Minibinder changes against a Bacilli DDE domain transposase

The binder covered a surface formed by the target's N-terminal end and first helix, neighboring strands, and a loop rich in aromatic residues. The target was a transposase IS204/IS1001/IS1096/IS1165 DDE domain-containing protein from Bacilli, possibly one domain of it. All structures and effects on binding were computed predictions, and none was measured.

Target sequence: MPHQHDIRNLIQIQDENIIFQEPMTEEREVKGQAALILHATLTYTPHCCAKCGVVNQDCTIIKNGTQESMITLPFHPFKPFYLCLRKQRFYCRSCGKTFMASTHLVNFNCFIANPLKAGVAFEASRAVSYKDIAERFNISWSSVARFARLAAKERRKGPKSLPAHLSFDEFKYKKGKMAFDYIDAATGQILGIVSGRTQYKITQHFISQYSLKDRQQVQTVTIDMNAGYVSCIRELFPQAKIIIDRFHLVQLINRSFNQTRIQYMNQLKSNSSDQKK

Starting binder, 94 residues: GDDDEEDDAEVAAMEKLIEAGKASVEEIFAALLKYKGRKQSAKLLFSLYNKLVSKGKSSVQADLMIALVYNAIQTGDPERIEKVQEILESLLNN

Here is the predicted structure of the unmutated complex.
């Protein structure tokens, strides 16, 4: 059987404070259906009280029982899939209040895993009925509507549309980690950053942030000659012409050549306009 | 295509290969990716479940493995797909 860290990664539980128990798996009837249950605990040493903010020194914050939660996990093809999470409760000796261990897996007072919410939002952006989404993801219709509404609200906080002309620039931000930004090619405005350059990461970013209608507005996409993501760019921006930046001129502008780079860019900009004709 | 007789025949043939132990992990995943989001992928996953049970896995262990395969396919993440292929290869070949 796979190791805990492999299971955690494969089902998108990215919290090392969540430790699977033995026996880890159980089949149990839930709401009249046989369900797959994973058993885990969530505990850690808090740095401060979540209620009053006092720093945890010399047992200011102590353990105070546990509470179990049943969390709906991403869809299993044959049956409902849950995490039975035993969360540590803490007591603060300074303020006299209690608080529960928290995790990025679920928001406060939620019983639906965050990766599942992202899947629901994606399906809701694709002309799929909320009833079908609710059945597929083993959640209520009202939860589907809420997650779809929240996802639409998140899109409104960021850029709501894409400009006619995009440019991508790659950069290394950590050892072994690549990301790229995308900018409005006409204004130079940075529109966003993707934390990697694999086709999967690029596709997930744009599908989750921009509707097909938004992406269809893009008329050109400028990319590096050595880019390994050309095919996914064609799929993401079906109306766009792909322009290859053979000279890496954006990267040269960000380096040490001031006046010469400006003159060279102006010269190439003029020639590029003639070539488009 | 949803009612393509050629697709259904291909899937039925692959189902038999999976249950007979004659399908490679690569062939299984190629089929799962080809039919991603369609009824044929569920049939393939059920054949894989049956194969795992026939190799001595409990129903719960087989269910967990199917959940891992399904989630890797649904994400489309090549790193997750590669990892789950390695795990599945180990289970099916030993």
């Amino acid at each position: 059987m796979p190791h805990q860290h492999d299971i955690r990664n494969l089902i998108q539980i990215q919290d090392e404070n969540i430790i699977f128990q033995e026996p880890m798996t159980e089949e149990r009837e839930v709401k009249g259906q046989a369900a797959l249950i994973l058993h885990a605990t969530l505990t850690y040493t808090p740095h401060c009280c979540a209620k009053c903010g006092v720093v945890n020194q010399d047992c200011t914050i102590i353990k105070n029982g546990t509470q179990e939660s049943m969390i709906t996990l991403p869809f299993h093809p044959f049956k409902p899939f849950y995490l039975c999470l035993r969360k540590q409760r803490f007591y603060c000796r300074s303020c006299g209040k209690t608080f529960m261990a928290s995790t990025h897996l679920v928001n406060f007072n939620c019983f639906i895993a965050n990766p599942l919410k992202a899947g629901v939002a994606f399906e809701a952006s694709r002309a799929v009925s909320y009833k079908d989404i609710a059945e597929r993801f083993n959640i209520s219709w009202s939860s589907v509507a809420r997650f779809a509404r929240l996802a639409a609200k998140e899109r409104r906080k960021g850029p709501k549309s894409l400009p006619a002309h995009l440019s991508f620039d790659e950069f290394k931000y950590k050892k072994g980690k690549m990301a790229f930004d995308y900018i409005d090619a006409a204004t130079g405005q940075i529109l966003g950053i993707v934390s990697g350059r694999t086709q999967y990461k690029i596709t997930q970013h744009f599908i989750s942030q921009y509707s097909l209608k938004d992406r269809q507005q893009v008329q050109t996409v400028t990319i590096d000659m050595n880019a390994g993501y050309v095919s996914c760019i064609r799929e993401l921006f079906p109306q766009a012409k792909i322009i290859i930046d053979r000279f890496h001129l954006v990267q040269l502008i960000n380096r040490s050549f001031n006046q010469t780079r400006i003159q060279y860019m102006n010269q190439l900009k003029s020639n590029s306009s003639d070539q488009k004709k | 295509g949803d009612d393509d007789e050629e697709d259904d025949a291909e899937v039925a043939a692959m189902e038999k290969l999976i249950e007979a132990g004659k399908a490679s992990v690569e062939e299984i995943f190629a089929a799962l990716l080809k039919y991603k989001g369609r009824k044929q992928s569920a049939k393939l996953l059920f054949s894989l479940y049956n194969k795992l049970v026939s190799k001595g896995k409990s129903s719960v262990q087989a269910d967990l493995m199917i959940a891992l395969v399904y989630n890797a396919i649904q994400t489309g993440d090549p790193e997750r797909i590669e990892k789950v292929q390695e795990i599945l290869e180990s289970l099916l070949n030993n």

In the starting model, binder helix 4 ran across the site, with helix 3 beside the target's Pro77 and Phe78 and helix 5 against its Asp6 and Leu10. All changes were in the binder. Each mutant was made from, and compared with, the parent sequence, meaning the best design up to that point.

Mutant 1. Predicted affinity for the target after F46Y, L64M, L68Q and K83R: sharply reduced. No reliable bound structure emerged, and the parent sequence stayed. Binder Phe46, Leu64 and Leu68 had rested on the target's Phe78, Thr25 and Leu10, respectively, while Lys83 formed a salt bridge with its Asp6. A polar glutamine facing Leu10 was a plausible liability, though the four changes could not be separated.

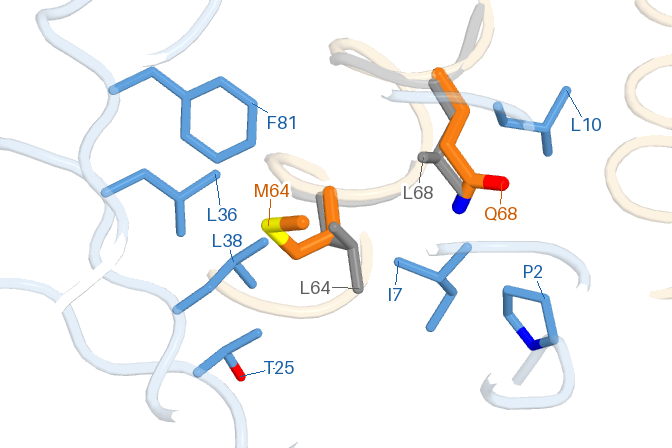
L64M and L68Q, overlaid on the earlier pose near target Leu10, Thr25 and Leu38, with old side chains gray, new ones orange and target residues blue. Each close-up shows one of several predicted models, with close polar atoms joined by dashes; the text follows the consensus of the predictions, so the two can differ.

Mutant 2. Consider A9L with F46W, which improved predicted binding. Position 9, in helix 1, had no stable target contact before or after. Trp46, in helix 3, lay on the target's Phe78 as phenylalanine had, and its larger ring may have covered that residue better. Binder Val60 also gained contact with target Glu27, and binder Gln74 with target Phe75. Both changes entered the parent sequence.

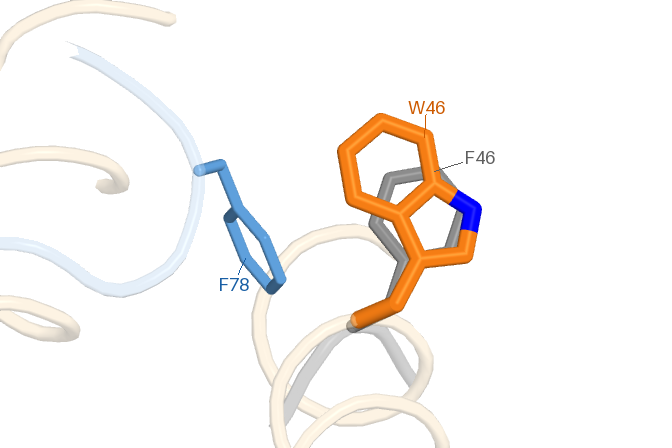
F46W beside target Phe78.

Mutant 3. The Q61F and L64I mutant was evaluated; the predicted verdict was strongly detrimental. In helix 4, Gln61 had touched the target's Met1, and Leu64 its Thr25 and Leu38. The mutant had no dependable pose and was dropped. Isoleucine branches closer to the backbone than leucine and may have fitted poorly against the target's strands, or the phenylalanine may have been too bulky.

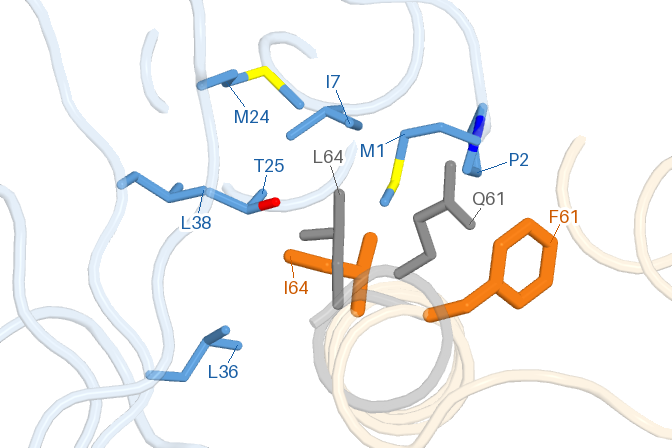
L64I and Q61F near target Met1, Thr25 and Leu38.

Mutant 4. Predicted affinity after Y70M, Q74W and V84W: much lower. Binder Met70 still met the target's Phe75 and Pro77, and binder Trp84 its Leu10. Trp74 kept the contact with target Phe75 and extended to Gly119, Phe122, Glu123 and Phe137. The wider contact did not explain the decline, although losing the aromatic ring at position 70 may have contributed. The parent sequence was retained.

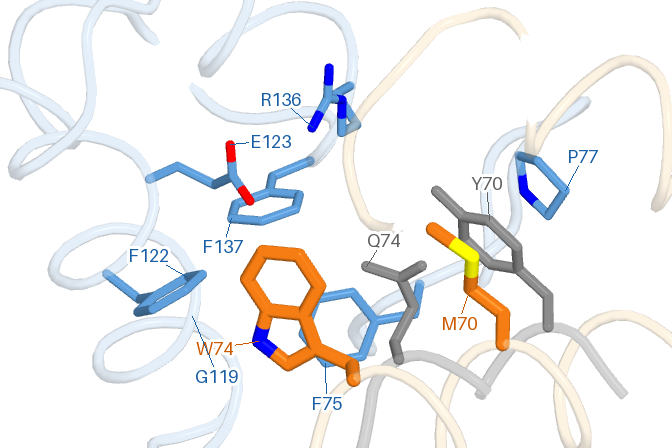
Q74W and Y70M with target Phe75, Pro77, Phe122 and Phe137.

Mutant 5. Consider Q61E, A67E, R80Q and K83L, which greatly worsened predicted binding. The complex could not be modelled with confidence, and the set was discarded. Binder Ala67 had sat against the target's His76 and Phe81, where a larger, charged side chain would probably be hard to bury. The changes also removed Arg80, which had hydrogen-bonded to target Asn9, and the Lys83 salt bridge to target Asp6.

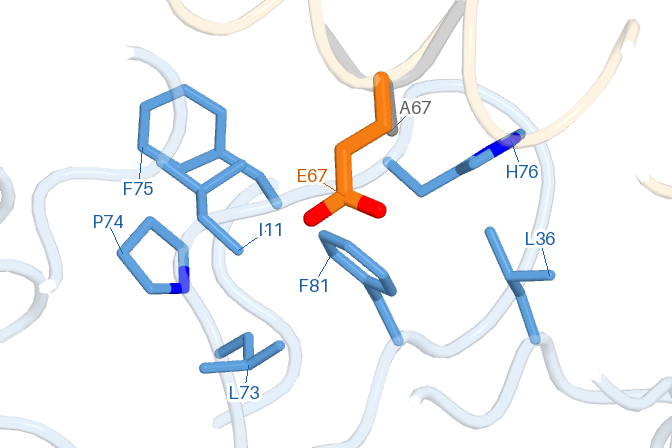
A67E, overlaid on the earlier pose, near target Ile11, His76 and Phe81.

Mutant 6. For E15Q, V60S and V84A, the predicted verdict was inconsequential. Binder position 15 made no lasting target contact. At position 60, valine's packing on the target's Thr25 and Glu27 gave way to a serine hydrogen bond with Thr25, perhaps an even trade. The smaller Ala84 still reached target Leu10. The parent sequence was left as it was.

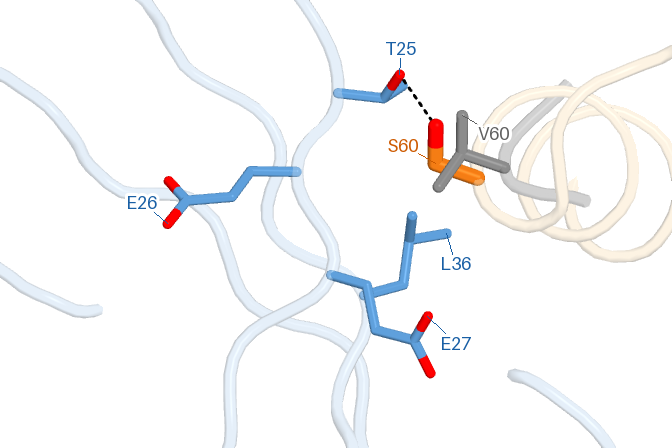
V60S beside target Thr25, Glu26 and Glu27.

Mutant 7. Predicted affinity after E15M, W46Q and V53I: reduced. Binder positions 15 and 53 had no steady contact with the target in either design. Gln46 still touched the target's Phe78, but a flexible amide probably made a poorer partner for that ring than tryptophan had. None of the three was kept.

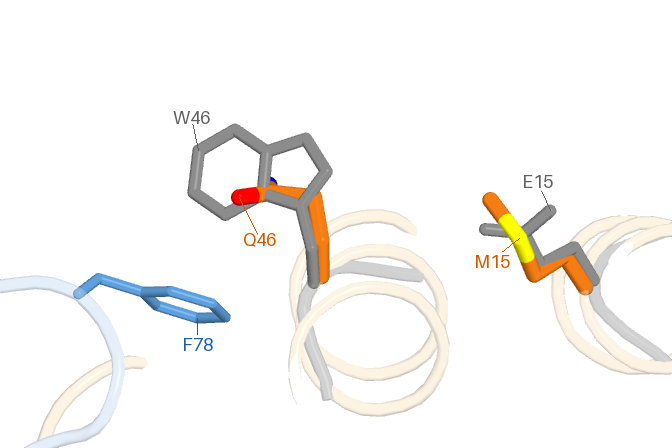
W46Q and E15M with target Phe78, the old binder overlaid on the new pose.

Mutant 8. Consider A42K, Y49K and Q61E, which strengthened predicted binding. In helix 3, Ala42 had only grazed the target's Phe78, whereas the longer Lys42 lay against its Pro77. Lys49 replaced a tyrosine without stable target contact and came close to target Lys79, a like-charge pairing that did not explain the gain. Glu61 kept the contact with target Met1, so Q61E, also present in mutant 5, was tolerated here. All three joined the parent sequence.

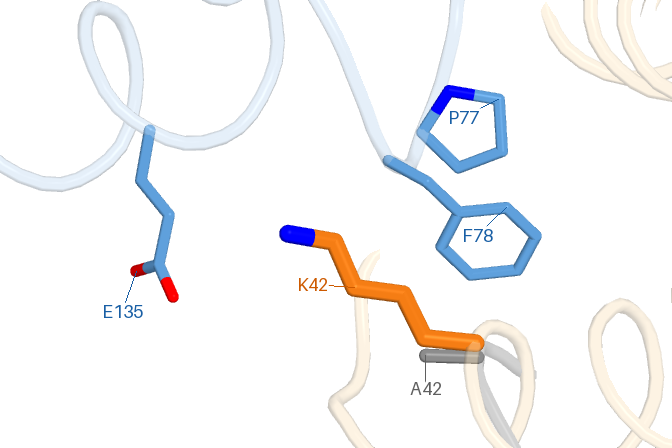
A42K near target Pro77, Phe78 and Glu135.

Mutant 9. The I66R and N71S mutant was assessed; the predicted verdict was highly detrimental. Binder Ile66 had contacted the target's Pro77 and Phe78, but Arg66 retained only Phe78 and brought charge to a nonpolar patch. Asn71 had touched target Ile11 and hydrogen-bonded to the Phe75 backbone. The shorter Ser71 lost both interactions and bonded to the target's Leu10 backbone instead. Either change could have loosened the hold on the loop, and neither was adopted.

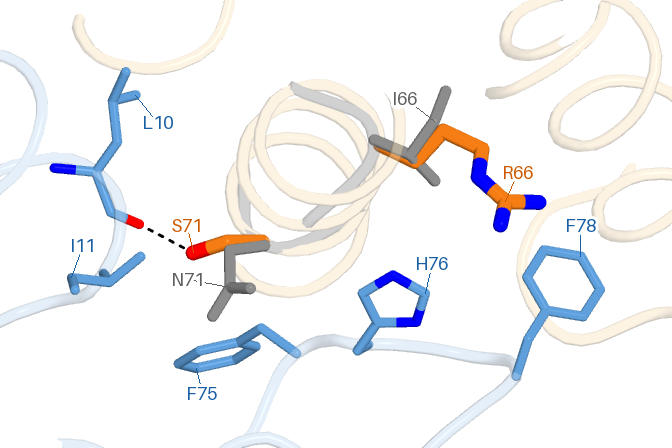
N71S and I66R with target Leu10, Ile11, Phe75 and Phe78, the old binder overlaid on the new pose.

Mutant 10. Predicted affinity after K36N, V60S, K83L and V84A: improved. Binder loop position 36 had no regular target contact. Ser60 added a hydrogen bond to target Thr25 while still touching Thr25 and Glu26. In helix 5, Leu83 gave up the salt bridge but packed against the target's Asp6 and Leu10, while Ala84 only brushed Leu10. Leucine may thus have taken over nonpolar contact from the valine, although the pose also shifted and no change was isolated. This became the parent sequence.

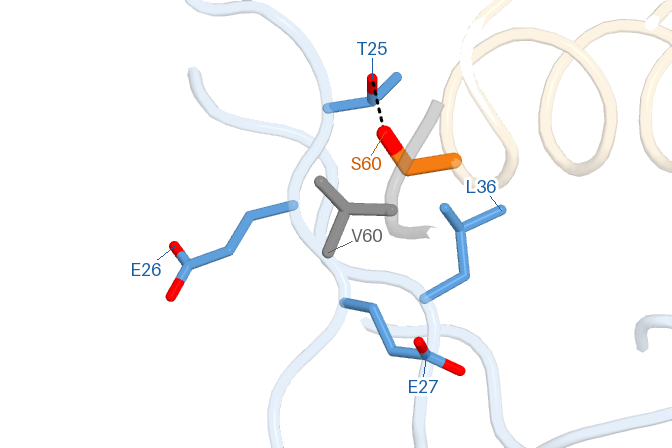
V60S with target Thr25, Glu26, Glu27 and Leu36.

Mutant 11. Consider E61S, A67M and N71I, which markedly weakened predicted binding. Binder Ser61 hardly reached the target's Met1. Met67 touched target Ile11 and His76 as well as Phe81, and Ile71 could not supply asparagine's hydrogen bond to the target's Phe75 backbone. The pose moved, taking binder Met65 off target Met1 and Pro2. Extra bulk at position 67 may have displaced the helix. The mutant was set aside.

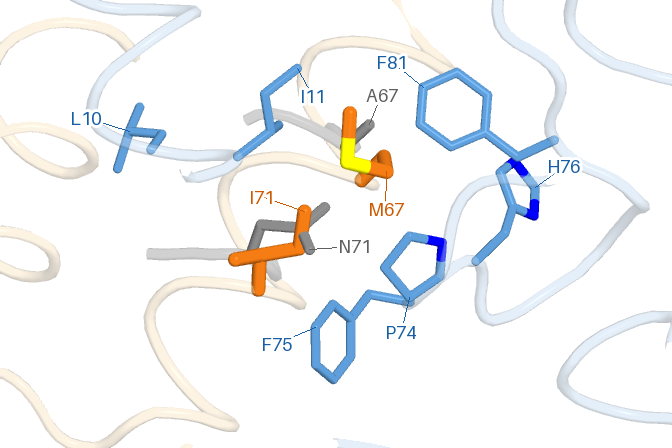
A67M and N71I near target Ile11, Phe75, His76 and Phe81.

Mutant 12. For L64E, I66L and A84D, the predicted verdict was severely detrimental. No trustworthy pose was obtained, and the parent sequence stood. Binder Leu64 had lain on the target's Thr25 and Leu38, Ile66 on its Pro77, and Ala84 at the edge of its Leu10. Placing two acidic groups against largely nonpolar surfaces seemed a likelier cause than the conservative change at position 66.

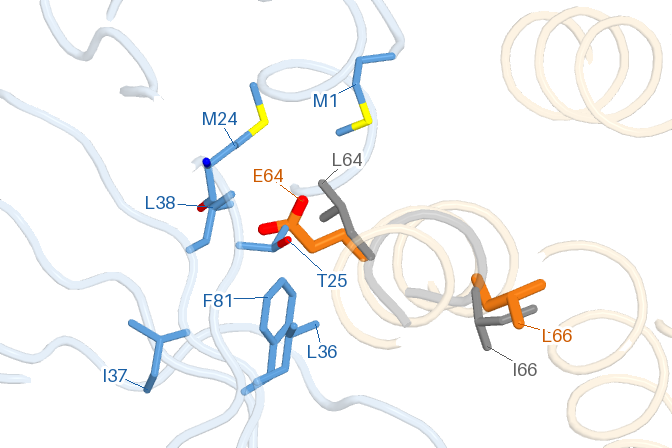
L64E and I66L, overlaid on the earlier pose, near target Thr25, Leu36 and Leu38.

Mutant 13. Predicted affinity after K42I and L83F: greatly reduced. Binder Lys42 had by now been only skimming the target's Pro77 and Phe78, and Ile42 settled on Phe78. Phe83 added target Asn9 to the existing Asp6 and Leu10 contacts. The pose shifted, possibly to accommodate the rigid ring, but the contacts gave no clear reason for the loss. Neither change was carried forward.

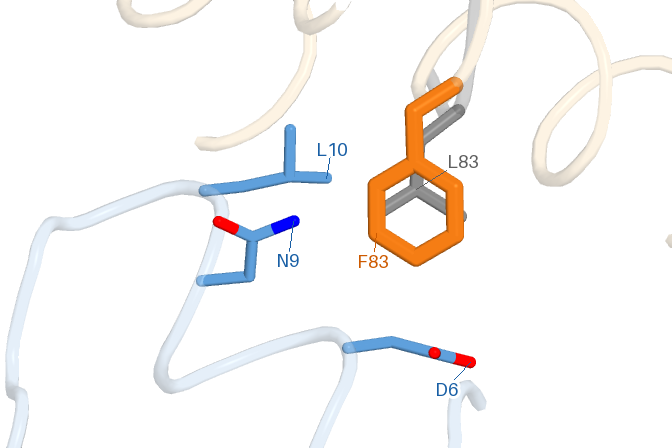
L83F beside target Asp6, Asn9 and Leu10.

Mutant 14. Consider K49L, L68I, A72L and Q74E, which made predicted binding far worse. Binder Leu49 removed the like-charge pairing and reached the target's Phe78. Ile68 kept target Ile7 and Leu10, and Leu72 packed on Leu10, but Glu74 lost target Phe75. As the pose shifted, binder Ala67 left target Phe81, and binder Arg80 lost a hydrogen bond to target Asn9. Crowding around Leu10 was one possible cause. The parent sequence was kept.

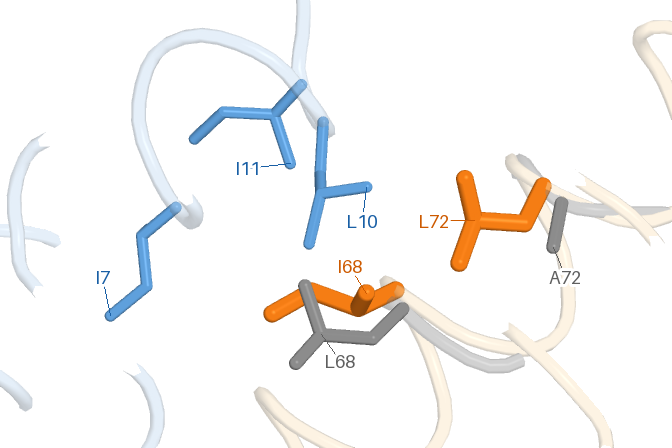
L68I and A72L with target Ile7, Leu10 and Ile11, the old binder overlaid on the new pose.

Mutant 15. The L45A and I66H mutant was evaluated; the predicted verdict was strongly detrimental. Binder Ala45 still touched the target's Pro77 and Phe78, though with a much smaller side chain. His66 contacted target His76, Pro77 and Phe78, where isoleucine had met only Pro77. The binder shifted, and its Leu64 left target Leu38. Both changes reduced hydrophobic character beside the loop, which may have outweighed the added contacts. The mutant was not retained.

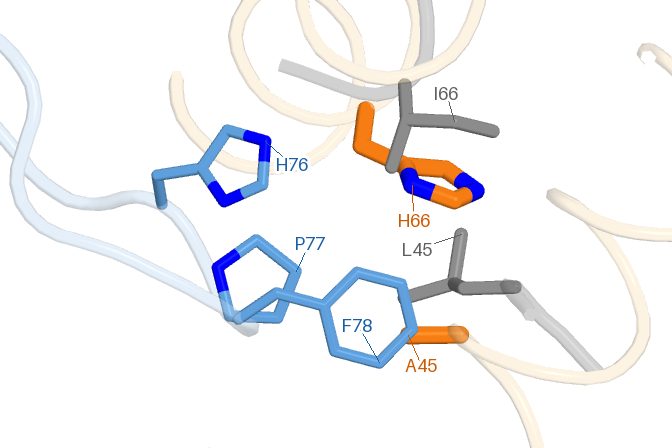
I66H and L45A beside target His76, Pro77 and Phe78.

The best design overall was mutant 10, which had a confidently modelled interface and far better predicted binding than the start. It carried A9L, K36N, A42K, F46W, Y49K, V60S, Q61E, K83L and V84A.

Final binder: GDDDEEDDLEVAAMEKLIEAGKASVEEIFAALLKYNGRKQSKKLLWSLKNKLVSKGKSSSEADLMIALVYNAIQTGDPERIELAQEILESLLNN

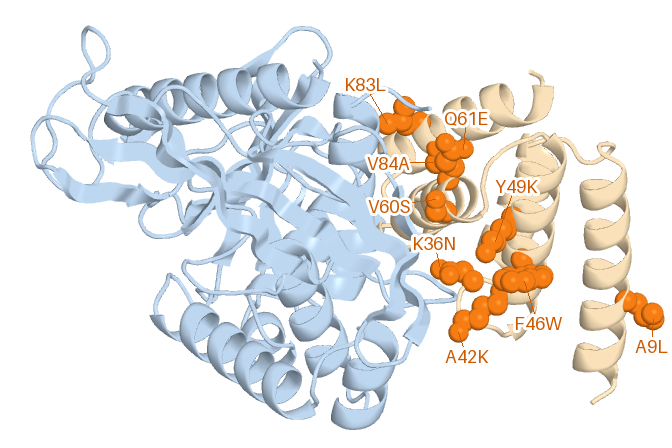
The whole final complex, with the target pale blue, the binder pale orange and side chains that differ from the start as orange spheres.

Because changes always came in groups, preferences at single positions remained inferences. The predictions favored hydrophobic cover for the target's Phe75 to Phe78 loop, supplied by binder Leu45, Trp46, Ile66 and Tyr70, with a small Ala67 against target Phe81. They favored leucines at binder position 64, facing target Thr25 and Leu38, and at 68 and 83, around target Leu10. The best model also used polar side chains: binder Ser60, Asn71 and Arg80 hydrogen-bonded to the target's Thr25, Phe75 backbone and Asn9, respectively, and binder Asp63 formed a salt bridge with target Lys79.

The predictions argued against charge at binder positions 64, 66, 67 and 84, and against removing the hydrogen-bonding group of Asn71. They also disfavored combinations that added bulk at 67, 72, 74 or 84, or an aromatic ring at 83, even when the new side chains touched more of the target.